# Design review: a minibinder for a Magnetococcus Ig-like domain

The starting design is a 73-residue minibinder that lays the side chains of a β-sheet against its target, a bacterial Ig-like domain-containing protein from Magnetococcus. All structures and outcomes here are computed predictions, with no experimental check.

Target sequence: MSNCIDGTLGVNFTKRASRPDFQLGHTVRGNENTLWIYVLAAEAVATGSCTVNTTTYALTDAAGNHTAEAAFAAGEYGWVKQSAGLTV

Starting design: SRSKSLYEKNFKVDGKDLTVIANKKDKFVIVFVDGKVYPAEYEKGGKLASPPPELTKEQIKEIEKFLKEVEKQ

Predicted structure:
């Protein structure tokens, strides 16, 4: 199966949803070779640094290895960006 | 500012590993079991409001026991 992911179609990385649009843990590449992962917020998460649990894909507001480009309410699904150079 | 609102417990029920993340502030819980995720709300006394039907009675019992402990914090 193929999708048009480099032309007129792209993932809206700031979209938040109360029901999942994608499977948790799904990853995609964005502009400038960024990597994004689909997660579920366990609490409200502000824009900025955040933490993804790599087993459950639950998102928390603690500073970590990912970045939220838009806020989440608790229970919202959406995308976070893997932060370059923050994994150690 | 940030205060502790999240509580996590890993336990085994009927041979299956569960991870439960409780949000005390919003009375929201995420249950992870068998690679699947079940979000739910719970009431002040630690009872699940609408238990996901995929969870067994024993799993629900253990989750509610944990939620009661969370509510005491």
């Amino acid at each position: 199966m193929s999708n048009c992911i480099d032309g007129t179609l792209g993932v809206n990385f700031t979209k938040r949803a109360s029901r999942p649009d994608f499977q948790l843990g799904h990853t995609v590449r964005g502009n400038e070779n960024t990597l994004w992962i689909y997660v579920l917020a366990a609490e409200a998460v502000a824009t900025g640094s955040c933490t993804v649990n790599t087993t459950t894909y639950a998102l928390t507001d603690a500073a970590g290895n990912h970045t939220a480009e838009a806020a989440f309410a608790a229970g919202e699904y959406g995308w976070v960006k893997q932060s370059a150079g923050l994994t150690v | 500012s940030r205060s502790k609102s999240l509580y996590e417990k890993n336990f085994k029920v009927d041979g299956k590993d569960l991870t439960v993340i409780a949000n005390k502030k919003d009375k929201f819980v995420i249950v992870f079991v068998d690679g699947k995720v079940y979000p739910a709300e719970y009431e002040k006394g630690g009872k699940l409001a609408s238990p996901p039907p995929e969870l067994t009675k024993e799993q629900i019992k253990e989750i509610e026991k944990f939620l009661k402990e969370v509510e005491k914090q």

On the binder's first strand, Leu6 rests against target Ala42, Glu43 and Thr60. On the second, Thr19 meets target Thr56 and Asn23 hydrogen-bonds to the backbone of target Ala42. The third sets Phe28 on target Gly75, Ile30 on Leu40 and Ala42, and Phe32 on Thr55 and Thr56. Val37, on the fourth, reaches target Leu24, and Arg2, in a loop, forms a salt bridge with target Glu43.

Every edit is to the binder. Each design is built from, and compared with, the best one so far, called the template.

## 1. Thr19Ile

Binder Thr19 lies against target Thr56. Replacing it with isoleucine is predicted to improve binding, and this design becomes the template. Ile19 meets the same residue. It keeps threonine's β-branched shape, which suits a strand, and probably offers a better nonpolar surface to the methyl group of Thr56.

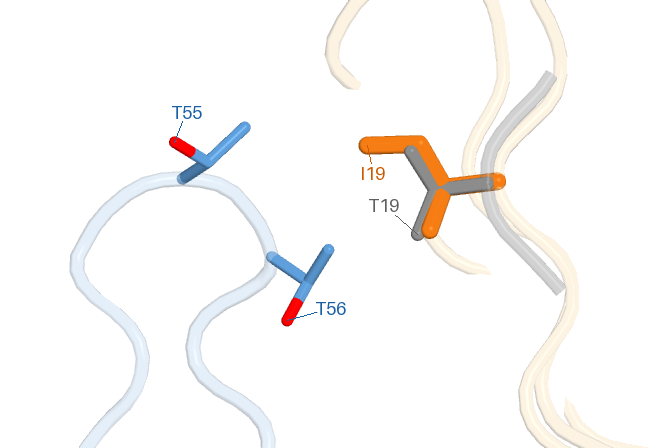
Thr19Ile beside target Thr55 and Thr56, with the old side chain in gray, the new one in orange and target residues in blue. In every panel, a dashed line is a polar contact in that particular model; the text counts only contacts that most of the models share.

## 2. Ile21Leu, Phe28Ile, Ile30Leu, Phe32Ile

In the template, Ile21 grazes target Ala42, Thr56 and Ala58, while Phe28 covers Gly75, Ile30 covers Leu40 and Ala42, and Phe32 covers Thr55 and Thr56. Together the edits greatly destabilize the modelled complex and are dropped. No reliable binding position emerges. All four replacements are hydrophobic, which suggests that size and shape matter too, though no single edit can be blamed.

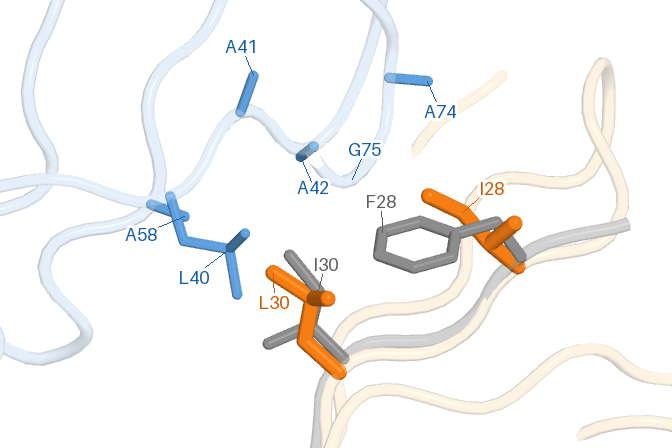
Ile30Leu and Phe28Ile near target Leu40, Ala42, Ala74 and Gly75.

## 3. Ser1Trp, Leu6His, Ile19Tyr, Ile21Met

Binder Ser1 has no lasting contact with the target. Leu6 sits on target Ala42, Glu43 and Thr60, Ile19 sits on Thr56, and Ile21 only brushes the surface. This design is predicted to be a far weaker binder, so the template stays. Its placement is uncertain. Rings with polar groups may fit poorly where two aliphatic side chains lay, but the four effects cannot be separated.

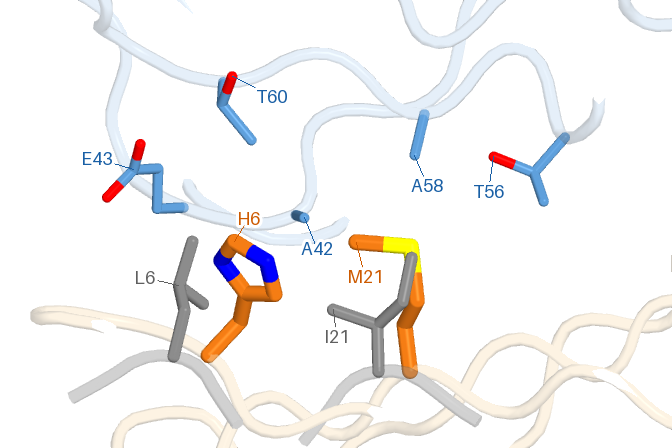
Ile21Met and Leu6His with target Ala42, Glu43, Thr56, Ala58 and Thr60.

## 4. Leu6Arg, Asn23Trp, Phe28Lys, Pro39Phe

Binder Leu6 and Asn23 both engage target Ala42, the latter through its backbone. Phe28 lies on target Gly75 and Pro39 on Leu40. The edits yield a binder expected to grip much less firmly, and none is kept. It has no dependable docking arrangement. Placing charges at two nonpolar contacts while crowding in two large rings is a plausible cause.

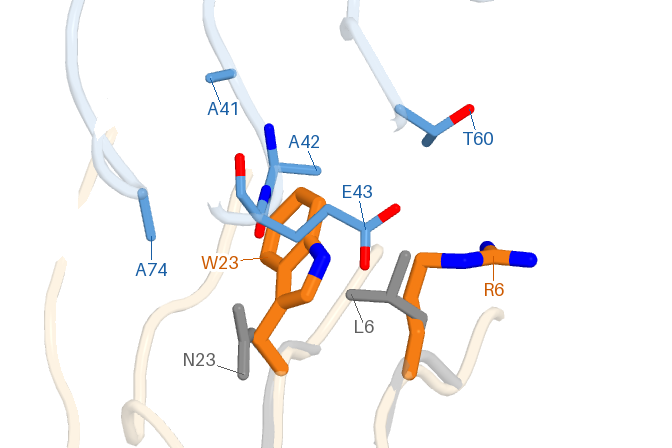
Leu6Arg and Asn23Trp, overlaid on the template's pose, near target Ala42, Glu43, Thr60 and Ala74.

## 5. Phe32Trp

The ring of binder Phe32 rests on target Thr55 and Thr56. Tryptophan here improves predicted binding by a large margin, giving a new template. Trp32 keeps both contacts and adds a hydrogen bond to the backbone of Thr55. Its indole NH is a donor that phenylalanine lacks, which likely explains much of the gain. Binder Ile21 also settles onto target Thr56, and Phe28 onto Ala42.

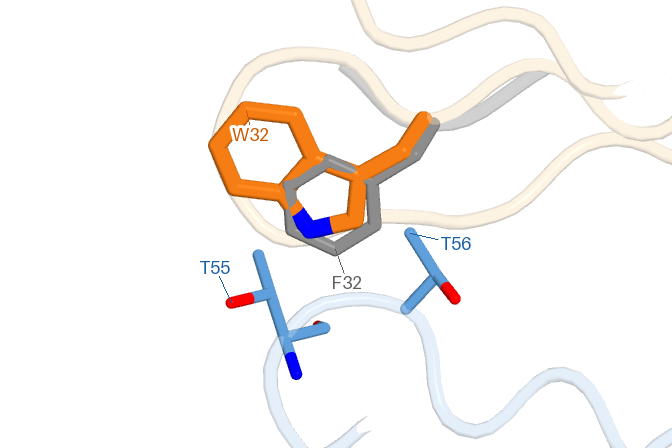
Phe32Trp at target Thr55 and Thr56.

## 6. Arg2Met, Asp26Glu, Ile30Leu, Pro39Ser

In this template, Arg2 no longer holds a steady target contact. Asp26 touches target Ala74, Ile30 touches Leu40 and Ala42, and Pro39 touches Leu40. The computed complex is much less stable with these edits, and they are discarded.

Met2 stays free, and Glu26 and Leu30 keep their predecessors' partners. Ser39 loses target Leu40 and binder Ile21 loses Thr56, although Phe28 gains Ala74. Reduced cover over Leu40 may contribute, but that edit is not tested alone.

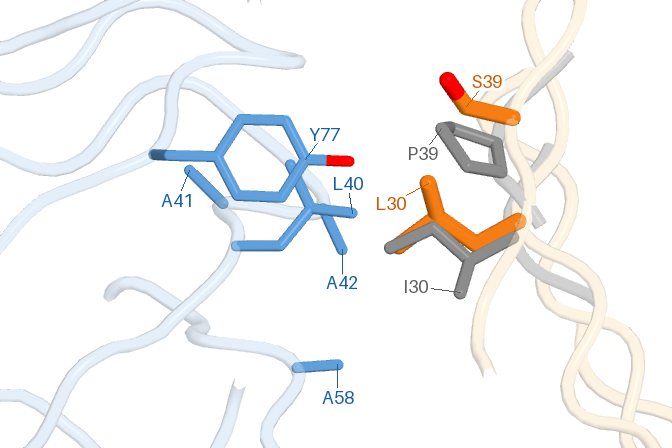
Ile30Leu and Pro39Ser around target Leu40, Ala42, Ala58 and Tyr77.

## 7. Ile30Phe

Binder Ile30 sits over target Leu40 and Ala42. With phenylalanine there, the design is the weaker binder in the prediction, and the template is unchanged. Phe30 keeps Leu40 but trades Ala42 for Thr56 and Ala58, while binder Ile21 loses Thr56. In these surroundings the ring seems to turn toward space that its neighbor was using.

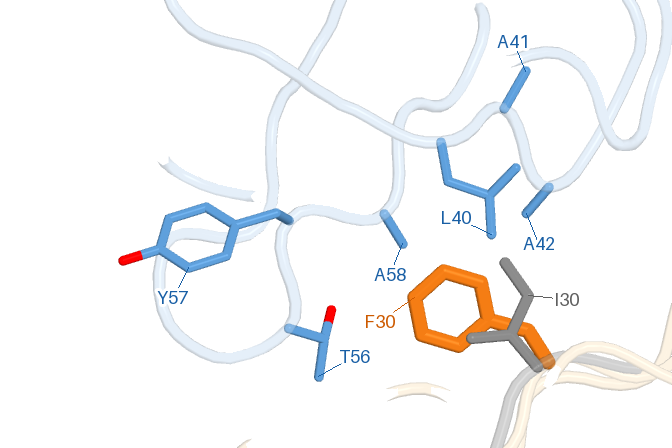
Ile30Phe among target Leu40, Ala42, Thr56 and Ala58.

## 8. Asn10Thr, Ile30Phe, Val37Leu, Glu58Lys

Binder Asn10, in the first strand, and Glu58, in a helix, make no steady target contact. Ile30 touches target Leu40 and Ala42, and Val37 now touches Leu24 and Thr56. The result is a binder predicted to grip more firmly, and all four edits enter the template.

Phe30 this time covers target Leu40, Ala41, Ala42 and Gly75, and Leu37 spans Leu24, Leu40, Thr56 and Ala58. Binder Phe28 shifts from Ala42 to Ala74, Ile21 loses Thr56, and Thr10 and Lys58 stay off the target. Leu37 may fill the space that the ring took in design 7, steering it toward the small alanines and glycine. The gain still belongs to the whole set.

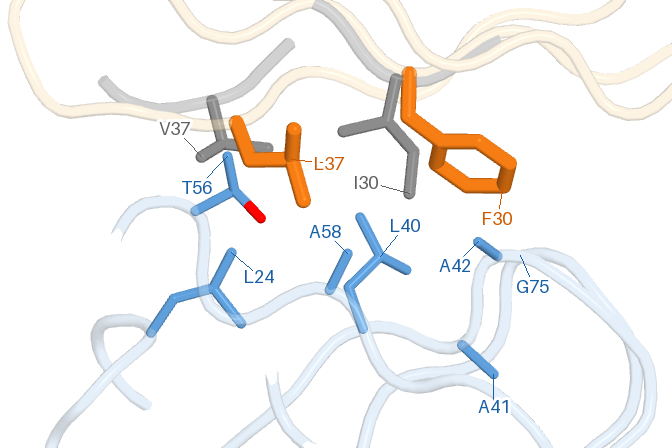
Ile30Phe and Val37Leu with target Leu24, Leu40, Ala41, Ala42, Thr56, Ala58 and Gly75.

## 9. Lys47Gln

Binder Lys47, on the fifth strand, has no regular partner on the target. Glutamine does essentially nothing to predicted binding and is not adopted. Gln47 is also unengaged, so this charge appears to matter little.

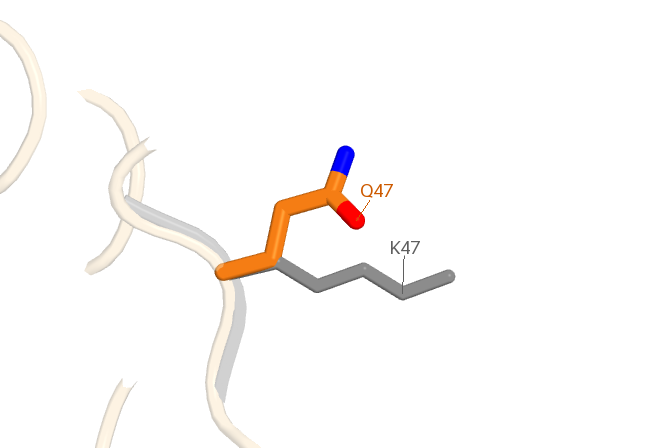
Lys47Gln, with no target residue near enough to draw.

## 10. Leu6Asn, Phe30Tyr, Leu37Trp, Pro39Leu

Binder Leu6 contacts target Ala42, Glu43 and Thr60. Phe30, Leu37 and Pro39 converge on target Leu40, with Phe30 extending to Gly75 and Leu37 to Leu24. The edits severely destabilize the predicted complex and are set aside. The binder cannot be placed with confidence. Three larger side chains could overfill the space around Leu40, and the polar Asn6 could be costly too.

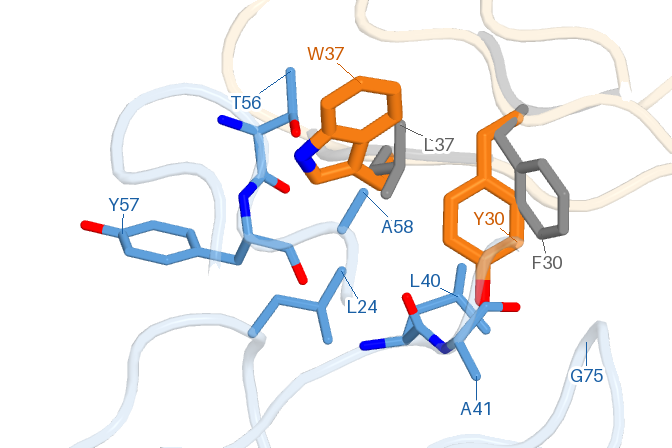
Leu37Trp and Phe30Tyr, overlaid on the template's pose, near target Leu24, Leu40, Thr56, Ala58 and Gly75.

## 11. Phe11Ile

Binder Phe11 belongs to the first strand and makes no sustained target contact. The isoleucine design is modelled as neither stronger nor weaker, and the template stands. Ile11 also stays clear of the target, and the binder seems to tolerate the smaller hydrophobic residue.

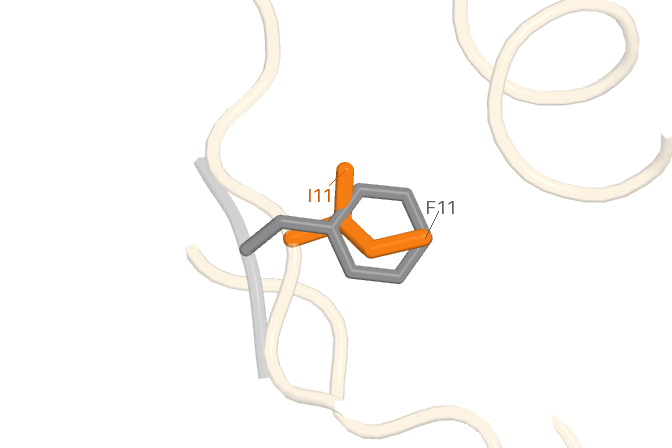
Phe11Ile, with no target residue within drawing range.

## 12. Leu6His

Binder Leu6 nestles against target Ala42, Glu43 and Thr60. Histidine yields a binder with a far looser predicted grip, so leucine stays. This one edit is enough to leave the binding position unresolved. The site probably needs leucine's nonpolar bulk, which a flat, polar imidazole cannot supply. Losing Leu6 may therefore help explain designs 3, 4 and 10.

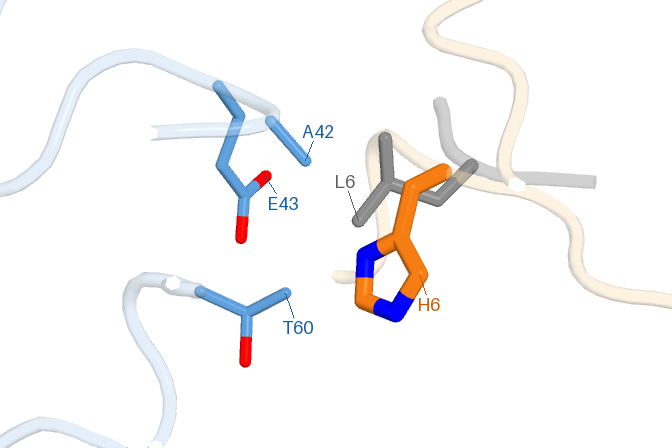
Leu6His beside target Ala42, Glu43 and Thr60.

## 13. Ile19Leu, Asn23Gln, Phe28Leu, Leu37Phe

Binder Ile19 touches target Thr56, Asn23 bonds to the Ala42 backbone, Phe28 covers Ala74 and Gly75, and Leu37 bridges Leu24, Leu40, Thr56 and Ala58. The combination sharply reduces predicted binding and is not carried forward. No trustworthy pose results. Each edit preserves broad chemical character while changing reach or shape, so a close geometric fit seems to be required at one or more of these positions.

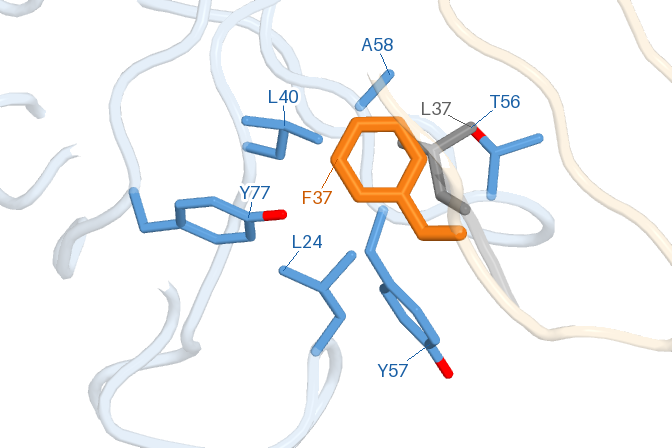
Leu37Phe, overlaid on the template's pose, near target Leu24, Leu40, Thr56 and Ala58.

## 14. Lys12Thr

Binder Lys12, on the first strand, holds no steady contact with the target. Threonine leaves the stability of the computed complex about the same, and the template keeps lysine. Thr12 gains no partner, which fits the lack of effect.

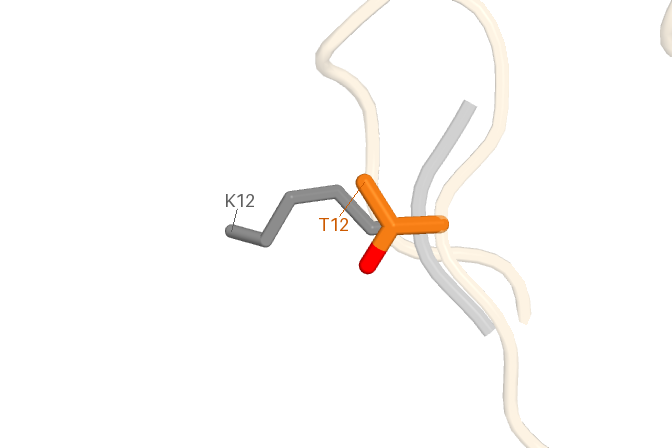
Lys12Thr, with no target residue close enough to show.

## 15. Leu37Gln

Binder Leu37 lies among target Leu24, Leu40, Thr56 and Ala58. The glutamine design is predicted to be the weaker binder and is not kept. It docks differently, with Gln37 touching target Gln23 and Leu24 and hydrogen-bonding to the Leu24 backbone. That bond apparently does not repay the lost packing on Leu40, Thr56 and Ala58.

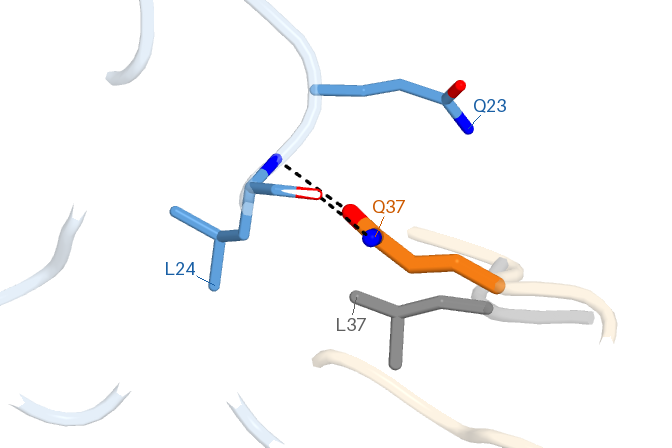
Leu37Gln near target Gln23 and Leu24, with the template laid onto this design's pose.

## 16. Phe30Ile

Binder Phe30 spreads across target Leu40, Ala41, Ala42 and Gly75. Restoring isoleucine gives a binder expected to hold much less firmly, so Phe30 remains. Ile30 reaches only Leu40 and Ala42, and binder Trp32 loses its hydrogen bond to target Thr55. The ring is thus valuable here although it is a liability in design 7. Its worth evidently depends on the other edits of design 8, most plausibly the nearby Leu37.

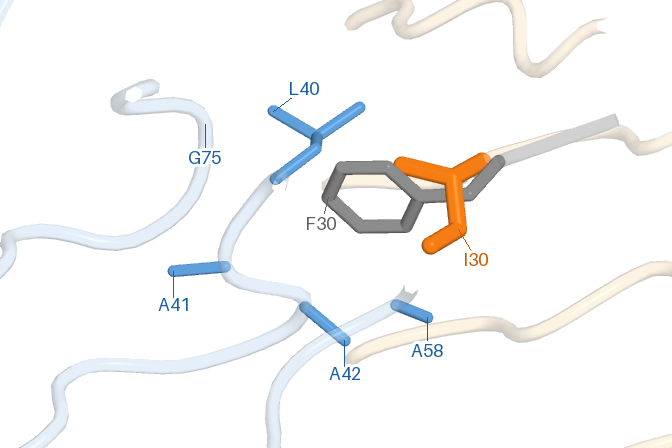
Phe30Ile with target Leu40, Ala41, Ala42, Ala58 and Gly75.

## 17. Trp32Phe

Binder Trp32 lies on target Thr55 and Thr56 and hydrogen-bonds to the Thr55 backbone. Returning to phenylalanine greatly reduces predicted binding, and tryptophan is retained. Phe32 touches both threonines but cannot form the bond. This mirrors design 5 and supports a role for the indole NH, though the larger ring may also help.

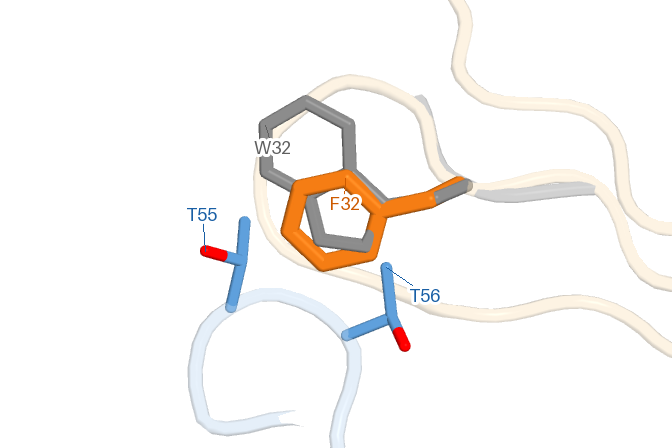
Trp32Phe at target Thr55 and Thr56.

## 18. Leu6Ala, Ile19Val, Asn23Tyr, Phe30Met

Binder Leu6, Asn23 and Phe30 all engage target Ala42 and between them reach Leu40, Thr60 and Gly75, while Ile19 rests on Thr56. The edits strongly destabilize the modelled complex, and the template stays. No convincing docked structure forms. Trimming two aliphatic side chains, removing a ring and replacing a hydrogen-bonding amide could each contribute.

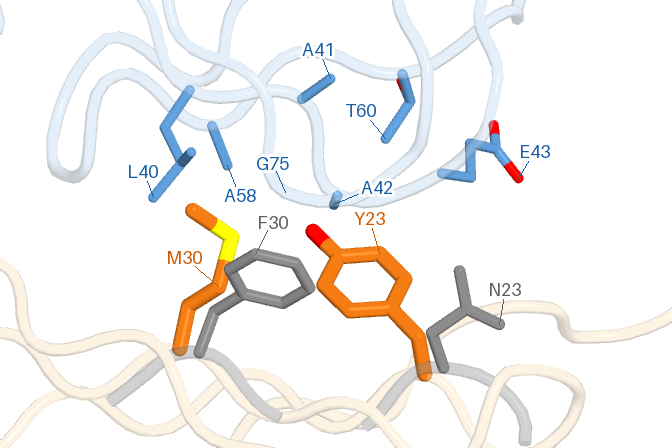
Phe30Met and Asn23Tyr near target Leu40, Ala42, Glu43, Thr60 and Gly75.

## What this target wants from a binder

The best overall is design 8, which carries Asn10Thr, Thr19Ile, Ile30Phe, Phe32Trp, Val37Leu and Glu58Lys. It is predicted to bind far better than the starting design, through a confidently modelled interface.

Final design: SRSKSLYEKTFKVDGKDLIVIANKKDKFVFVWVDGKLYPAEYEKGGKLASPPPELTKKQIKEIEKFLKEVEKQ

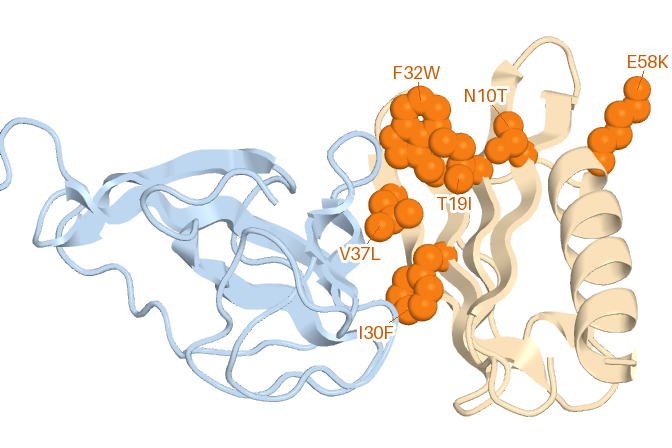
The final complex, with the target in pale blue, the binder in pale orange and side chains that differ from the start as orange spheres.

The predictions favor closely fitted nonpolar cover around target Leu40, anchored by hydrogen bonds to the target's backbone. The clearest preferences are for binder Trp32, which both covers and bonds to target Thr55, and binder Leu6, against Ala42, Glu43 and Thr60. Between them, Phe30 suits the small residues Ala41, Ala42 and Gly75, and is favored in a design that also has Leu37 over Leu24, Leu40, Thr56 and Ala58. Isoleucine is preferred to threonine at binder position 19, facing target Thr56.

Binder Asn23 supplies the other backbone bond, to target Ala42, while Asp26 meets Ala74, Phe28 covers Ala74 and Gly75, and Pro39 covers Leu40. These four are changed only in groups, so keeping them is prudent but their individual worth is unknown. Binder positions 11, 12 and 47 each tolerate the one edit tried, with no gain.

The predictions argue against polar replacements for Leu6 or Leu37, against giving up the indole at position 32, and against choosing residue 30 without regard to its neighbors. They also discourage assuming that one hydrophobic side chain can stand in for another on this surface.